User: The target is the DUF7832 domain-containing protein from Ruminococcus.

Target sequence: MAIDRADWHWDSAEKLYRETHGITGELTDEQENEIWLLAGDHIGMFLRWIIENGFEGEEADPDHCEDVRRGRMSGAEFLMWDCDGKLWDEDIREDILPFAKAYYEKQFFDDYGECCGGDTPCYGFISGEEDYARLRERIDAAFEAYYEEDYGNG

Starting minibinder: SIMEKKRRKAELEVLLEAVKQTFSFFERNGLIKSSSMKAAFVRLMHSIESQISELEKEIRKLEGGAQ

The predicted pose of the binder on its target:
Amino acid sequence: MAIDRADWHWDSAEKLYRETHGITGELTDEQENEIWLLAGDHIGMFLRWIIENGFEGEEADPDHCEDVRRGRMSGAEFLMWDCDGKLWDEDIREDILPFAKAYYEKQFFDDYGECCGGDTPCYGFISGEEDYARLRERIDAAFEAYYEEDYGNG
Amino acid sequence: SIMEKKRRKAELEVLLEAVKQTFSFFERNGLIKSSSMKAAFVRLMHSIESQISELEKEIRKLEGGAQ
């Protein structure tokens, strides 16, 4: 089951991209790839948090997960390349999945919107390191509240 | 029947596209006022996709001579 998918956000992301860049014709391959990363940025930020904490599912590619932890691959790139733009239940470690689903449904979109992109609309930006640092603090706090344990080792 | 399941799947695919278009329209016009409202759209699309996936599994079983 998909928790979220980049293609569910594609129409919104493409429309904003075209308006922002004044594009009325065909998109290049590079432009399409950029829109996919924009559409999936919020999903990729959550997936980055999952991977940095070692909470990825058992079928995840260990080398690419290490690339994310080391900053060689973004969460959105991992989403698009390794996950075909889809965040599945199986992409999250089984014991973390209850937290991940509850947080994603109830609080994640608020935290992402408050922490990432400043005043730029959703789908209009790629999140930076400072954006992630703020978002990580919010997710860490929600995780601690959910489980009663302090795991802030990061 | 296989034909009924294929028809229902096609109807759900149309519904999923309609929901995606509605979500886009609501976002563009500032009608998504809360994170819970956005999450509700995402959950609805998840639910429709789950039904499509289940029908795909059933159709494959019937066409392949389920084991």

All structures and binding outcomes here are computed, not measured. Could Glu49Lys in the binder boost binding?

Advisor: No, it is predicted to reduce binding. The swap turns a negative charge on the binder's second helix positive. Neither the start nor this mutant can be placed reliably on the target, so no contact explains the drop. The start remains the working design.

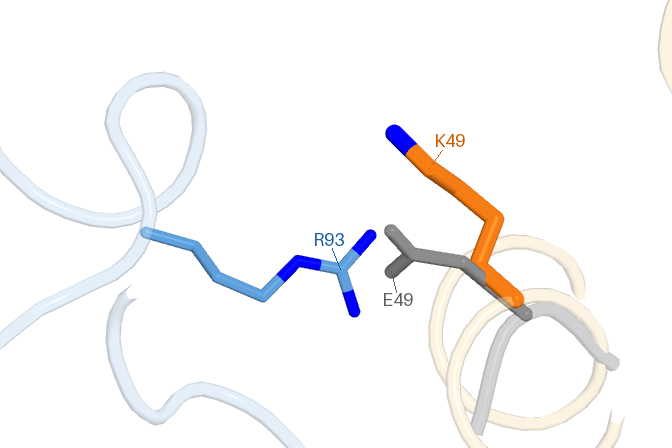
Glu49Lys is shown near target Arg93 with the old binder laid onto the new pose, the old side chain gray, the new one orange and target residues blue. Only one of the repeated predictions is pictured each time, with dashes for its possible hydrogen bonds; the text follows the consensus of the predictions, so the two can differ.

User: Would Glu27Gln with Ser35Trp count as an affinity-maturing change?

Advisor: No, the pair erodes predicted affinity. It removes a charge from the first helix and adds a bulky ring to the second. The binding mode stays uncertain, leaving the cause unknown.

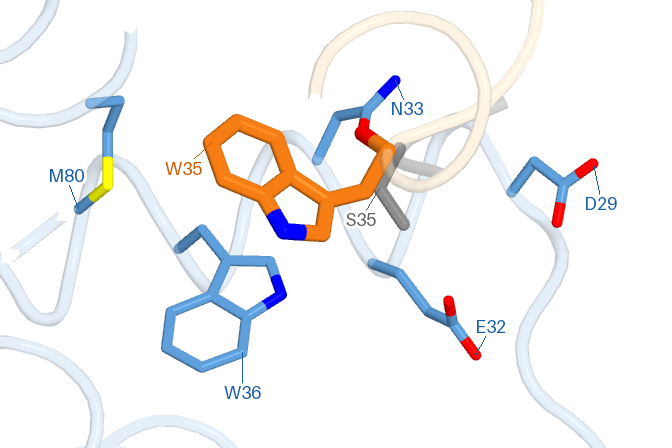
Ser35Trp appears with target Glu32, Asn33 and Trp36, the old binder overlaid on the new pose.

User: Gain, loss or no change from Ser24Tyr?

Advisor: A predicted loss. A small polar side chain on the first helix becomes a large aromatic one, but there is still no dependable complex to show why that hurts.

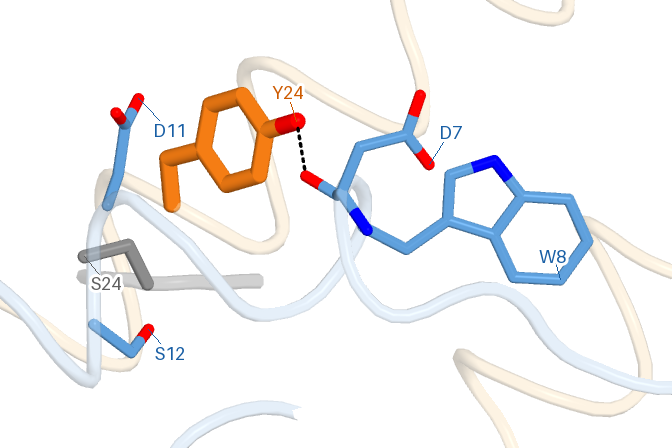
Ser24Tyr is drawn with target Asp7, Trp8, Asp11 and Ser12.

User: Is binding preserved, improved or reduced following Gln21Ser and Val42Lys?

Advisor: Reduced, by prediction. This mutant shortens a polar side chain on the first helix and puts a charge at a hydrophobic position on the second. Its placement is too uncertain to interpret.

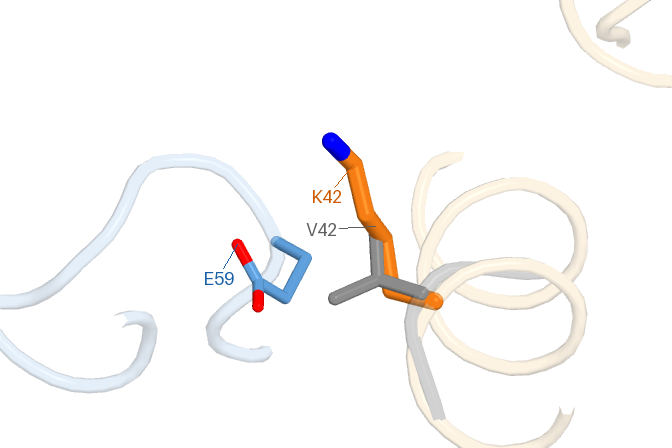
Val42Lys is shown with target Glu59, the old binder superimposed on the new pose.

User: Does the mutant with Lys20Arg and Glu49Asp lose affinity?

Advisor: No, it makes a large predicted gain, and the binder now takes a well-defined position. On the first helix, Arg20 lies against target Trp8 and forms a salt bridge with target Asp11. On the second, Asp49 pairs with target Arg5 and hydrogen-bonds to the backbone of target Ala2.

Both swaps preserve charge, so geometry probably matters: arginine offers a flat, charged group suited to both a ring and a carboxylate, while aspartate holds its charge on a shorter, less flexible arm. Neither can be credited alone, and both enter the working design.

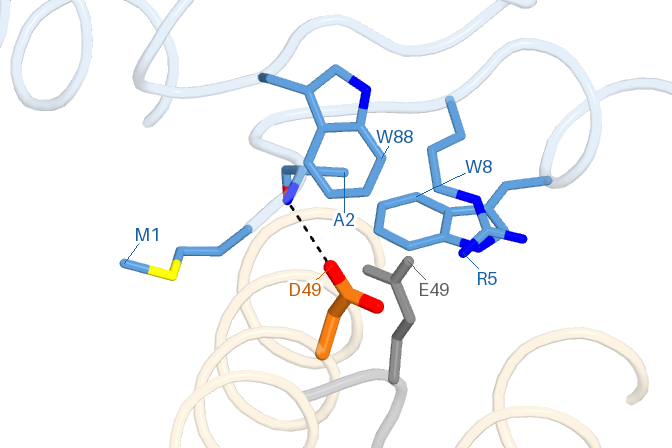
Glu49Asp appears among target Met1, Ala2, Arg5, Trp8 and Trp88.

User: Can you tell me whether His46Ala improves affinity?

Advisor: Yes, modelled affinity improves. His46, on the second helix, touches target Ala2 and Ile3 and hydrogen-bonds to the Ala2 backbone. Alanine instead nestles against target Ile3 and Trp8. Binder Asp49 also gives up its bond to that backbone, so a compact nonpolar fit seems worth more here than those hydrogen bonds. Ala46 is carried forward.

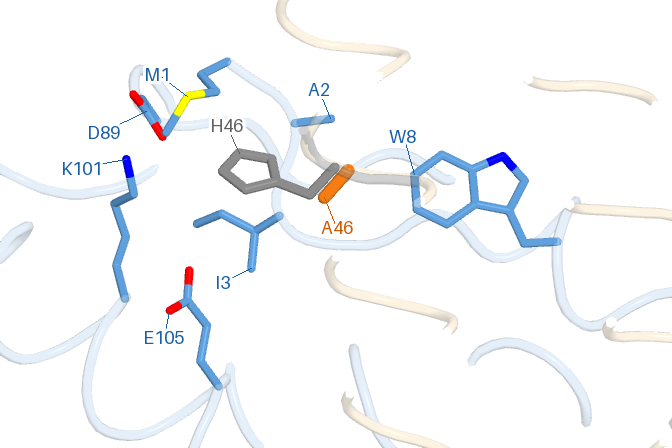
His46Ala is drawn with target residues including Ala2, Ile3 and Trp8.

User: Could Val42Leu strengthen binding?

Advisor: No, it is expected to weaken it. Val42, on the second helix, sits against target Asp4 and Phe109. Leucine keeps both and reaches target Trp8, but on the first helix Ser24, Glu27 and Arg28 lose interactions with target Asp11 or Ser12. The extra bulk may nudge that helix out of place. Valine stays.

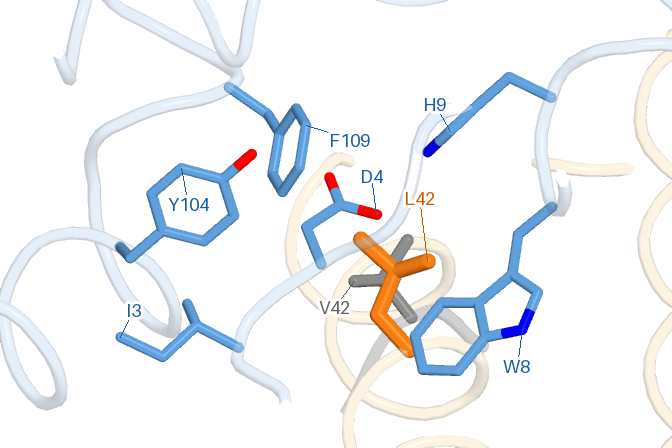
Val42Leu is shown with target residues including Asp4, Trp8 and Phe109.

User: Would Arg28Asn with Arg43Asn mature affinity?

Advisor: Yes, predicted affinity rises. On the first helix, Arg28 touches target Asp11, Ser12 and Lys15, whereas Asn28 meets only Lys15. On the second, Asn43 keeps arginine's contact and backbone hydrogen bond with target Glu105. Binder Ser24 loses its bond to target Asp11, so the contacts alone don't explain the gain. Less repulsion near target Lys15 is one possibility. Both swaps join the working design.

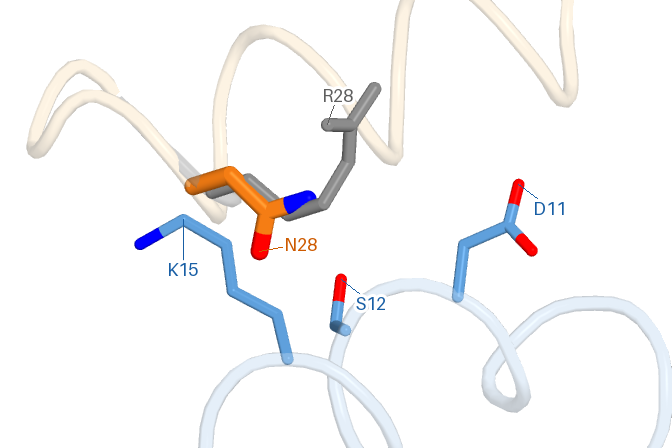
Arg28Asn appears beside target Asp11, Ser12 and Lys15.

User: Gain, loss or no change from Glu27Ile?

Advisor: A computed loss. Glu27, on the first helix, hydrogen-bonds to target Ser12 and Tyr123. Isoleucine still touches both but cannot bond to their hydroxyls, and the bond from binder Lys38 to Tyr123 goes too. This patch appears to need a polar partner, and Glu27 stays.

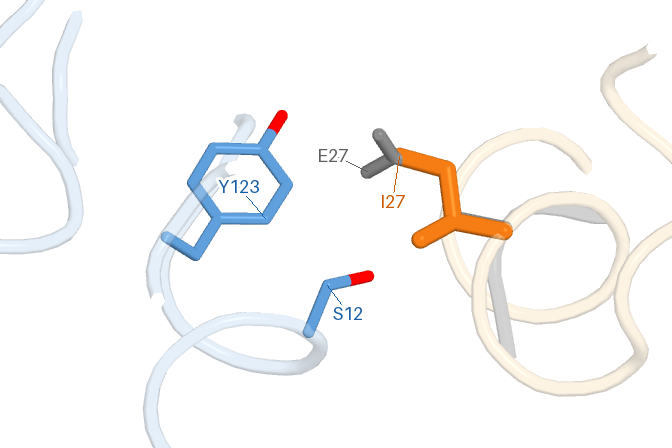
Glu27Ile is drawn with target Ser12 and Tyr123.

User: Is binding preserved, improved or reduced after Ala39Ser and Val42Phe?

Advisor: Sharply reduced in the prediction. Both second-helix residues rest against target Phe109 in the working design, with Val42 also meeting target Asp4. The mutant has no reliable placement. Crowding by phenylalanine would agree with the Val42Leu result, though a polar serine beside the target's ring could also contribute. Neither swap is kept.

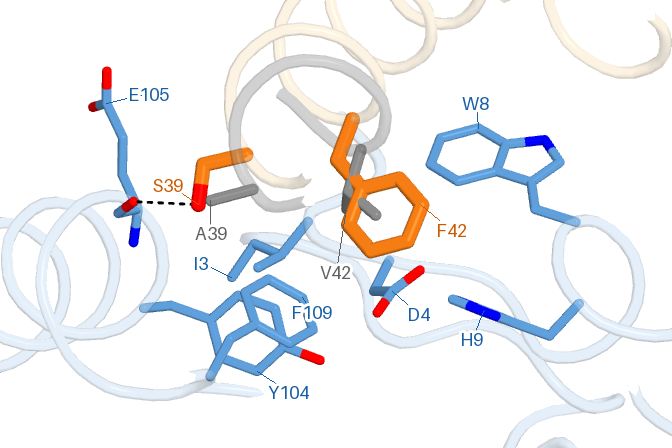
Val42Phe and Ala39Ser are shown with target residues including Asp4, Glu105 and Phe109.

User: Does the mutant with Ser35Thr and Lys38Met lose affinity?

Advisor: Yes, predicted affinity falls. Both positions are on the second helix. Thr35 keeps serine's hydrogen bond to target Asp110 but loses the one to the backbone of target Phe109. Met38 still lies on Phe109 and adds target Cys122, but cannot make lysine's bond to target Tyr123. Either missing bond could matter, and the pair is set aside.

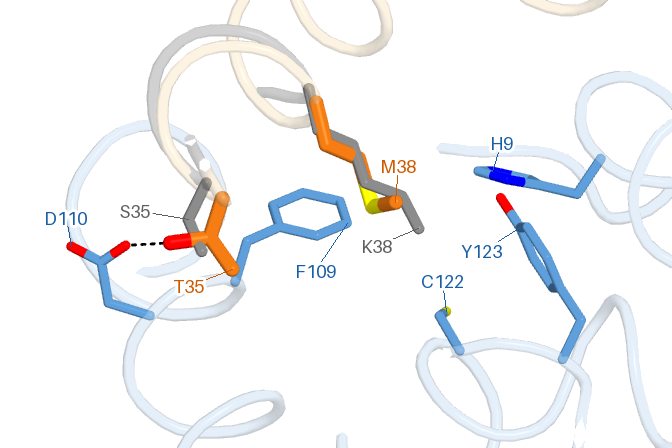
Ser35Thr and Lys38Met appear with target Phe109, Asp110, Cys122 and Tyr123.

User: Tell me whether Ser35Lys improves affinity.

Advisor: No, computed affinity is about steady. Lysine stays against target Phe109 and Asp110 without serine's hydrogen bonds to them. Those bonds may be dispensable, or a positive charge near Asp110 may compensate. This casts some suspicion on Lys38Met in the previous mutant, without proving it responsible. The working design keeps Ser35.

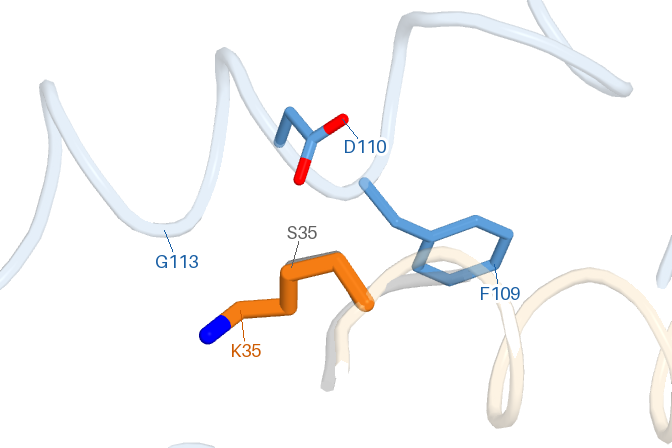
Ser35Lys is drawn with target Phe109, Asp110 and Gly113.

User: Could Lys38Phe with Ala46Leu boost binding?

Advisor: No, predicted binding drops steeply, and the binder no longer settles into a clear position. Phenylalanine cannot supply Lys38's hydrogen bond to target Tyr123, and leucine may overfill Ala46's space beside target Ile3 and Trp8. The effects of these second-helix swaps can't be separated, and both are dropped.

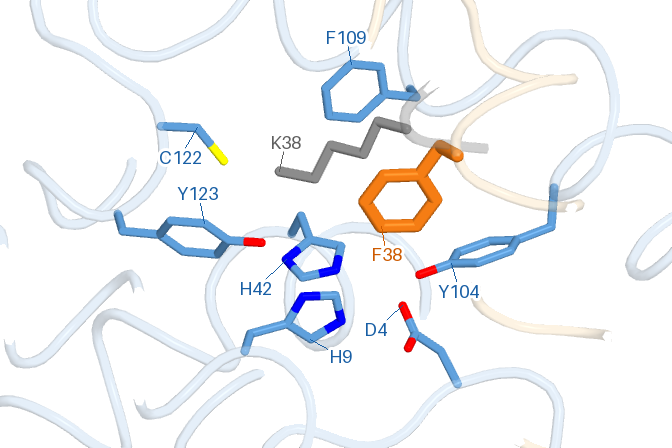
Lys38Phe is shown with target residues including Phe109, Cys122 and Tyr123.

User: Would Asp49Trp with Ser53Val be considered affinity-maturing?

Advisor: No, modelled affinity erodes badly. On the second helix, Asp49 forms a salt bridge with target Arg5 and touches target Ala2 and Trp8, while Ser53 only grazes target Trp88. The mutant binder shifts, putting Trp49 against target Phe109 and Cys122, and Val53 against Cys122. Losing the charge pair plausibly removes an anchor that these greasy contacts cannot replace. The working design stands.

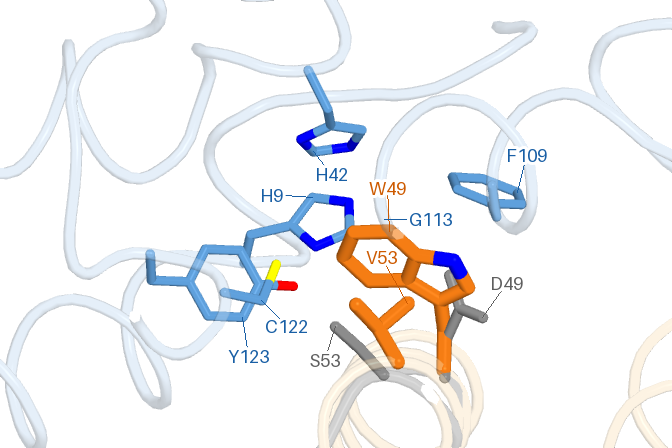
Asp49Trp and Ser53Val appear with target Phe109, Cys122 and Tyr123, the old binder laid onto the new pose.

User: Gain, loss or no change from Ser35Ile with Met45Tyr?

Advisor: A large predicted loss. On the second helix, Ser35 bonds to target Phe109 and Asp110, and Met45 leans on target Trp8. The mutant gives no trustworthy complex. Since position 35 tolerates lysine, a rigid tyrosine fitting poorly against Trp8 is a reasonable guess, but branched, nonpolar isoleucine may also be at fault. Neither is retained.

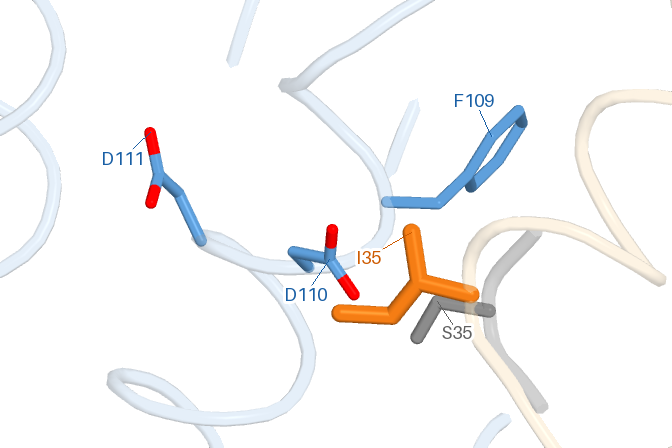
Ser35Ile is drawn with target Phe109, Asp110 and Asp111, the mutant laid onto the earlier design's pose.

User: Is binding preserved, improved or reduced following Glu27Asn?

Advisor: Reduced, as modelled. Asparagine keeps the hydrogen bond to target Ser12 but loses touch with target Tyr123, and binder Lys38 again loses its bond to that tyrosine. Polarity alone seems insufficient: glutamate's reach, and perhaps its charge, lets it span both hydroxyls. Glu27 remains.

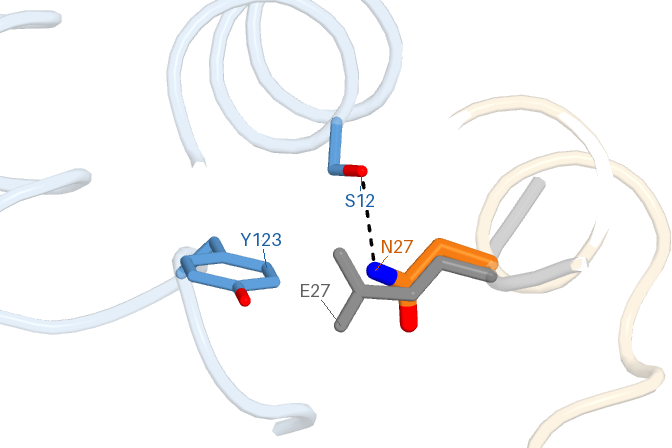
Glu27Asn is shown beside target Ser12 and Tyr123.

User: Does the mutant with Arg20Pro and Glu27Asp lose affinity?

Advisor: Yes, the predicted loss is large. Pro20 still touches target Trp8 but forfeits the salt bridge to target Asp11, and proline may distort the first helix. Asp27 bonds to target Ser12 yet falls short of target Tyr123, suggesting that charge cannot substitute for length. Contacts made by binder Ser35 and Asp49 also change. Both swaps could contribute, and neither is kept.

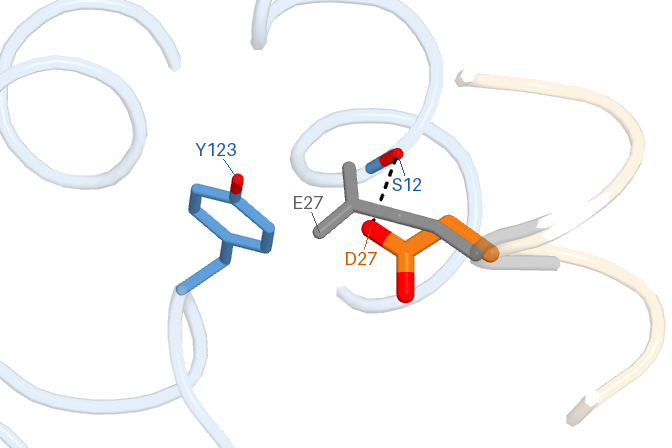
Glu27Asp appears with target Ser12 and Tyr123.

User: Can you say whether Phe23Ile improves affinity?

Advisor: No, computed affinity drops sharply. Phe23, on the first helix, rests against target His9, while isoleucine finds no consistent partner. Binder Leu16, Ala46 and Asp49 also lose contact with target Trp8, Ile3 and Ala2, respectively. The aromatic ring probably helps seat both helices, so hydrophobicity alone seems not to be enough. Phe23 stays.

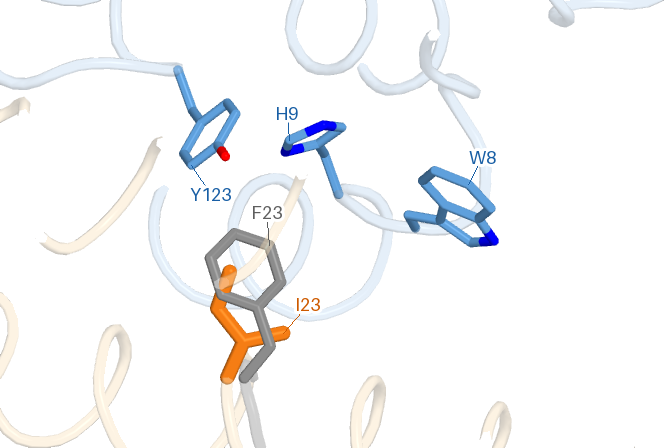
Phe23Ile is drawn with target Trp8, His9 and Tyr123.

User: Could Leu16Met with Asn43Tyr boost binding?

Advisor: No, binding is expected to weaken. Met16, on the first helix, touches target Trp8 as leucine does. Tyr43 stays against target Glu105 but lacks the backbone hydrogen bond that both asparagine and arginine make. Binder Ala46 and Asp49 also slip away from target Ile3 and Ala2. The missing bond is a plausible cause, though the swaps aren't tested separately. Both are left out.

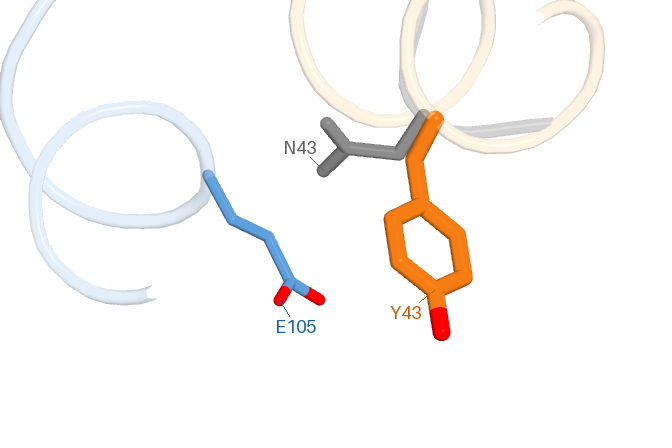
Asn43Tyr is shown beside target Glu105.

User: Which design ranks best overall, and what does this target want from a binder?

Advisor: The best carries Lys20Arg, Arg28Asn, Arg43Asn, His46Ala and Glu49Asp. It has a confidently modelled interface and is predicted to bind far better than the start.

Its sequence: SIMEKKRRKAELEVLLEAVRQTFSFFENNGLIKSSSMKAAFVNLMASIDSQISELEKEIRKLEGGAQ

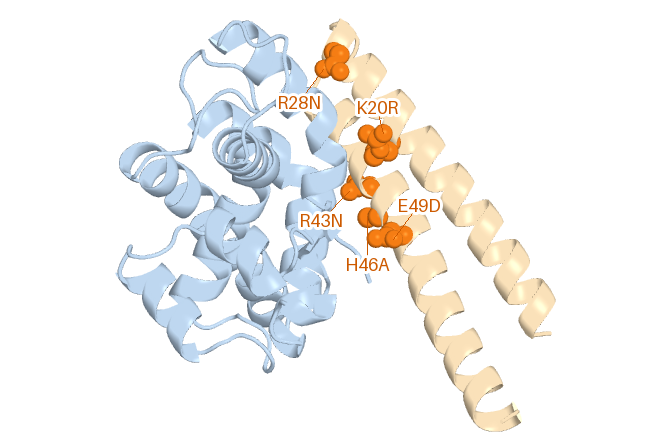
The whole final complex shows the target in pale blue and the binder in pale orange, with side chains that differ from the start as orange spheres.

The predictions favor two helices fitted closely around the target's rings. Binder Leu16, Arg20, Met45, Ala46 and Asp49 gather around target Trp8, an aromatic residue at binder position 23 meets target His9, and binder Ser35, Lys38, Ala39 and Val42 cover target Phe109. Compact side chains do best at 42 and 46, with valine preferred to leucine and alanine to histidine.

Around that core, they favor polar groups of suitable length. Arginine at 20 and aspartate at 49, supported as a pair, form salt bridges with target Asp11 and Arg5. Glutamate at 27 spans target Ser12 and Tyr123, and lysine at 38 probably helps hold that tyrosine. Asparagines at 28 and 43, also judged together, suit target Lys15 and the backbone of target Glu105. Position 35 accepts either serine or lysine.

They disfavor shortening Glu27 or making it nonpolar, trading Phe23's ring for isoleucine, and enlarging Val42. With less certainty, since the evidence comes from paired swaps, they also argue against proline at 20, nonpolar residues at 38, tyrosine at 43 or 45, and bulk at 46 or 49.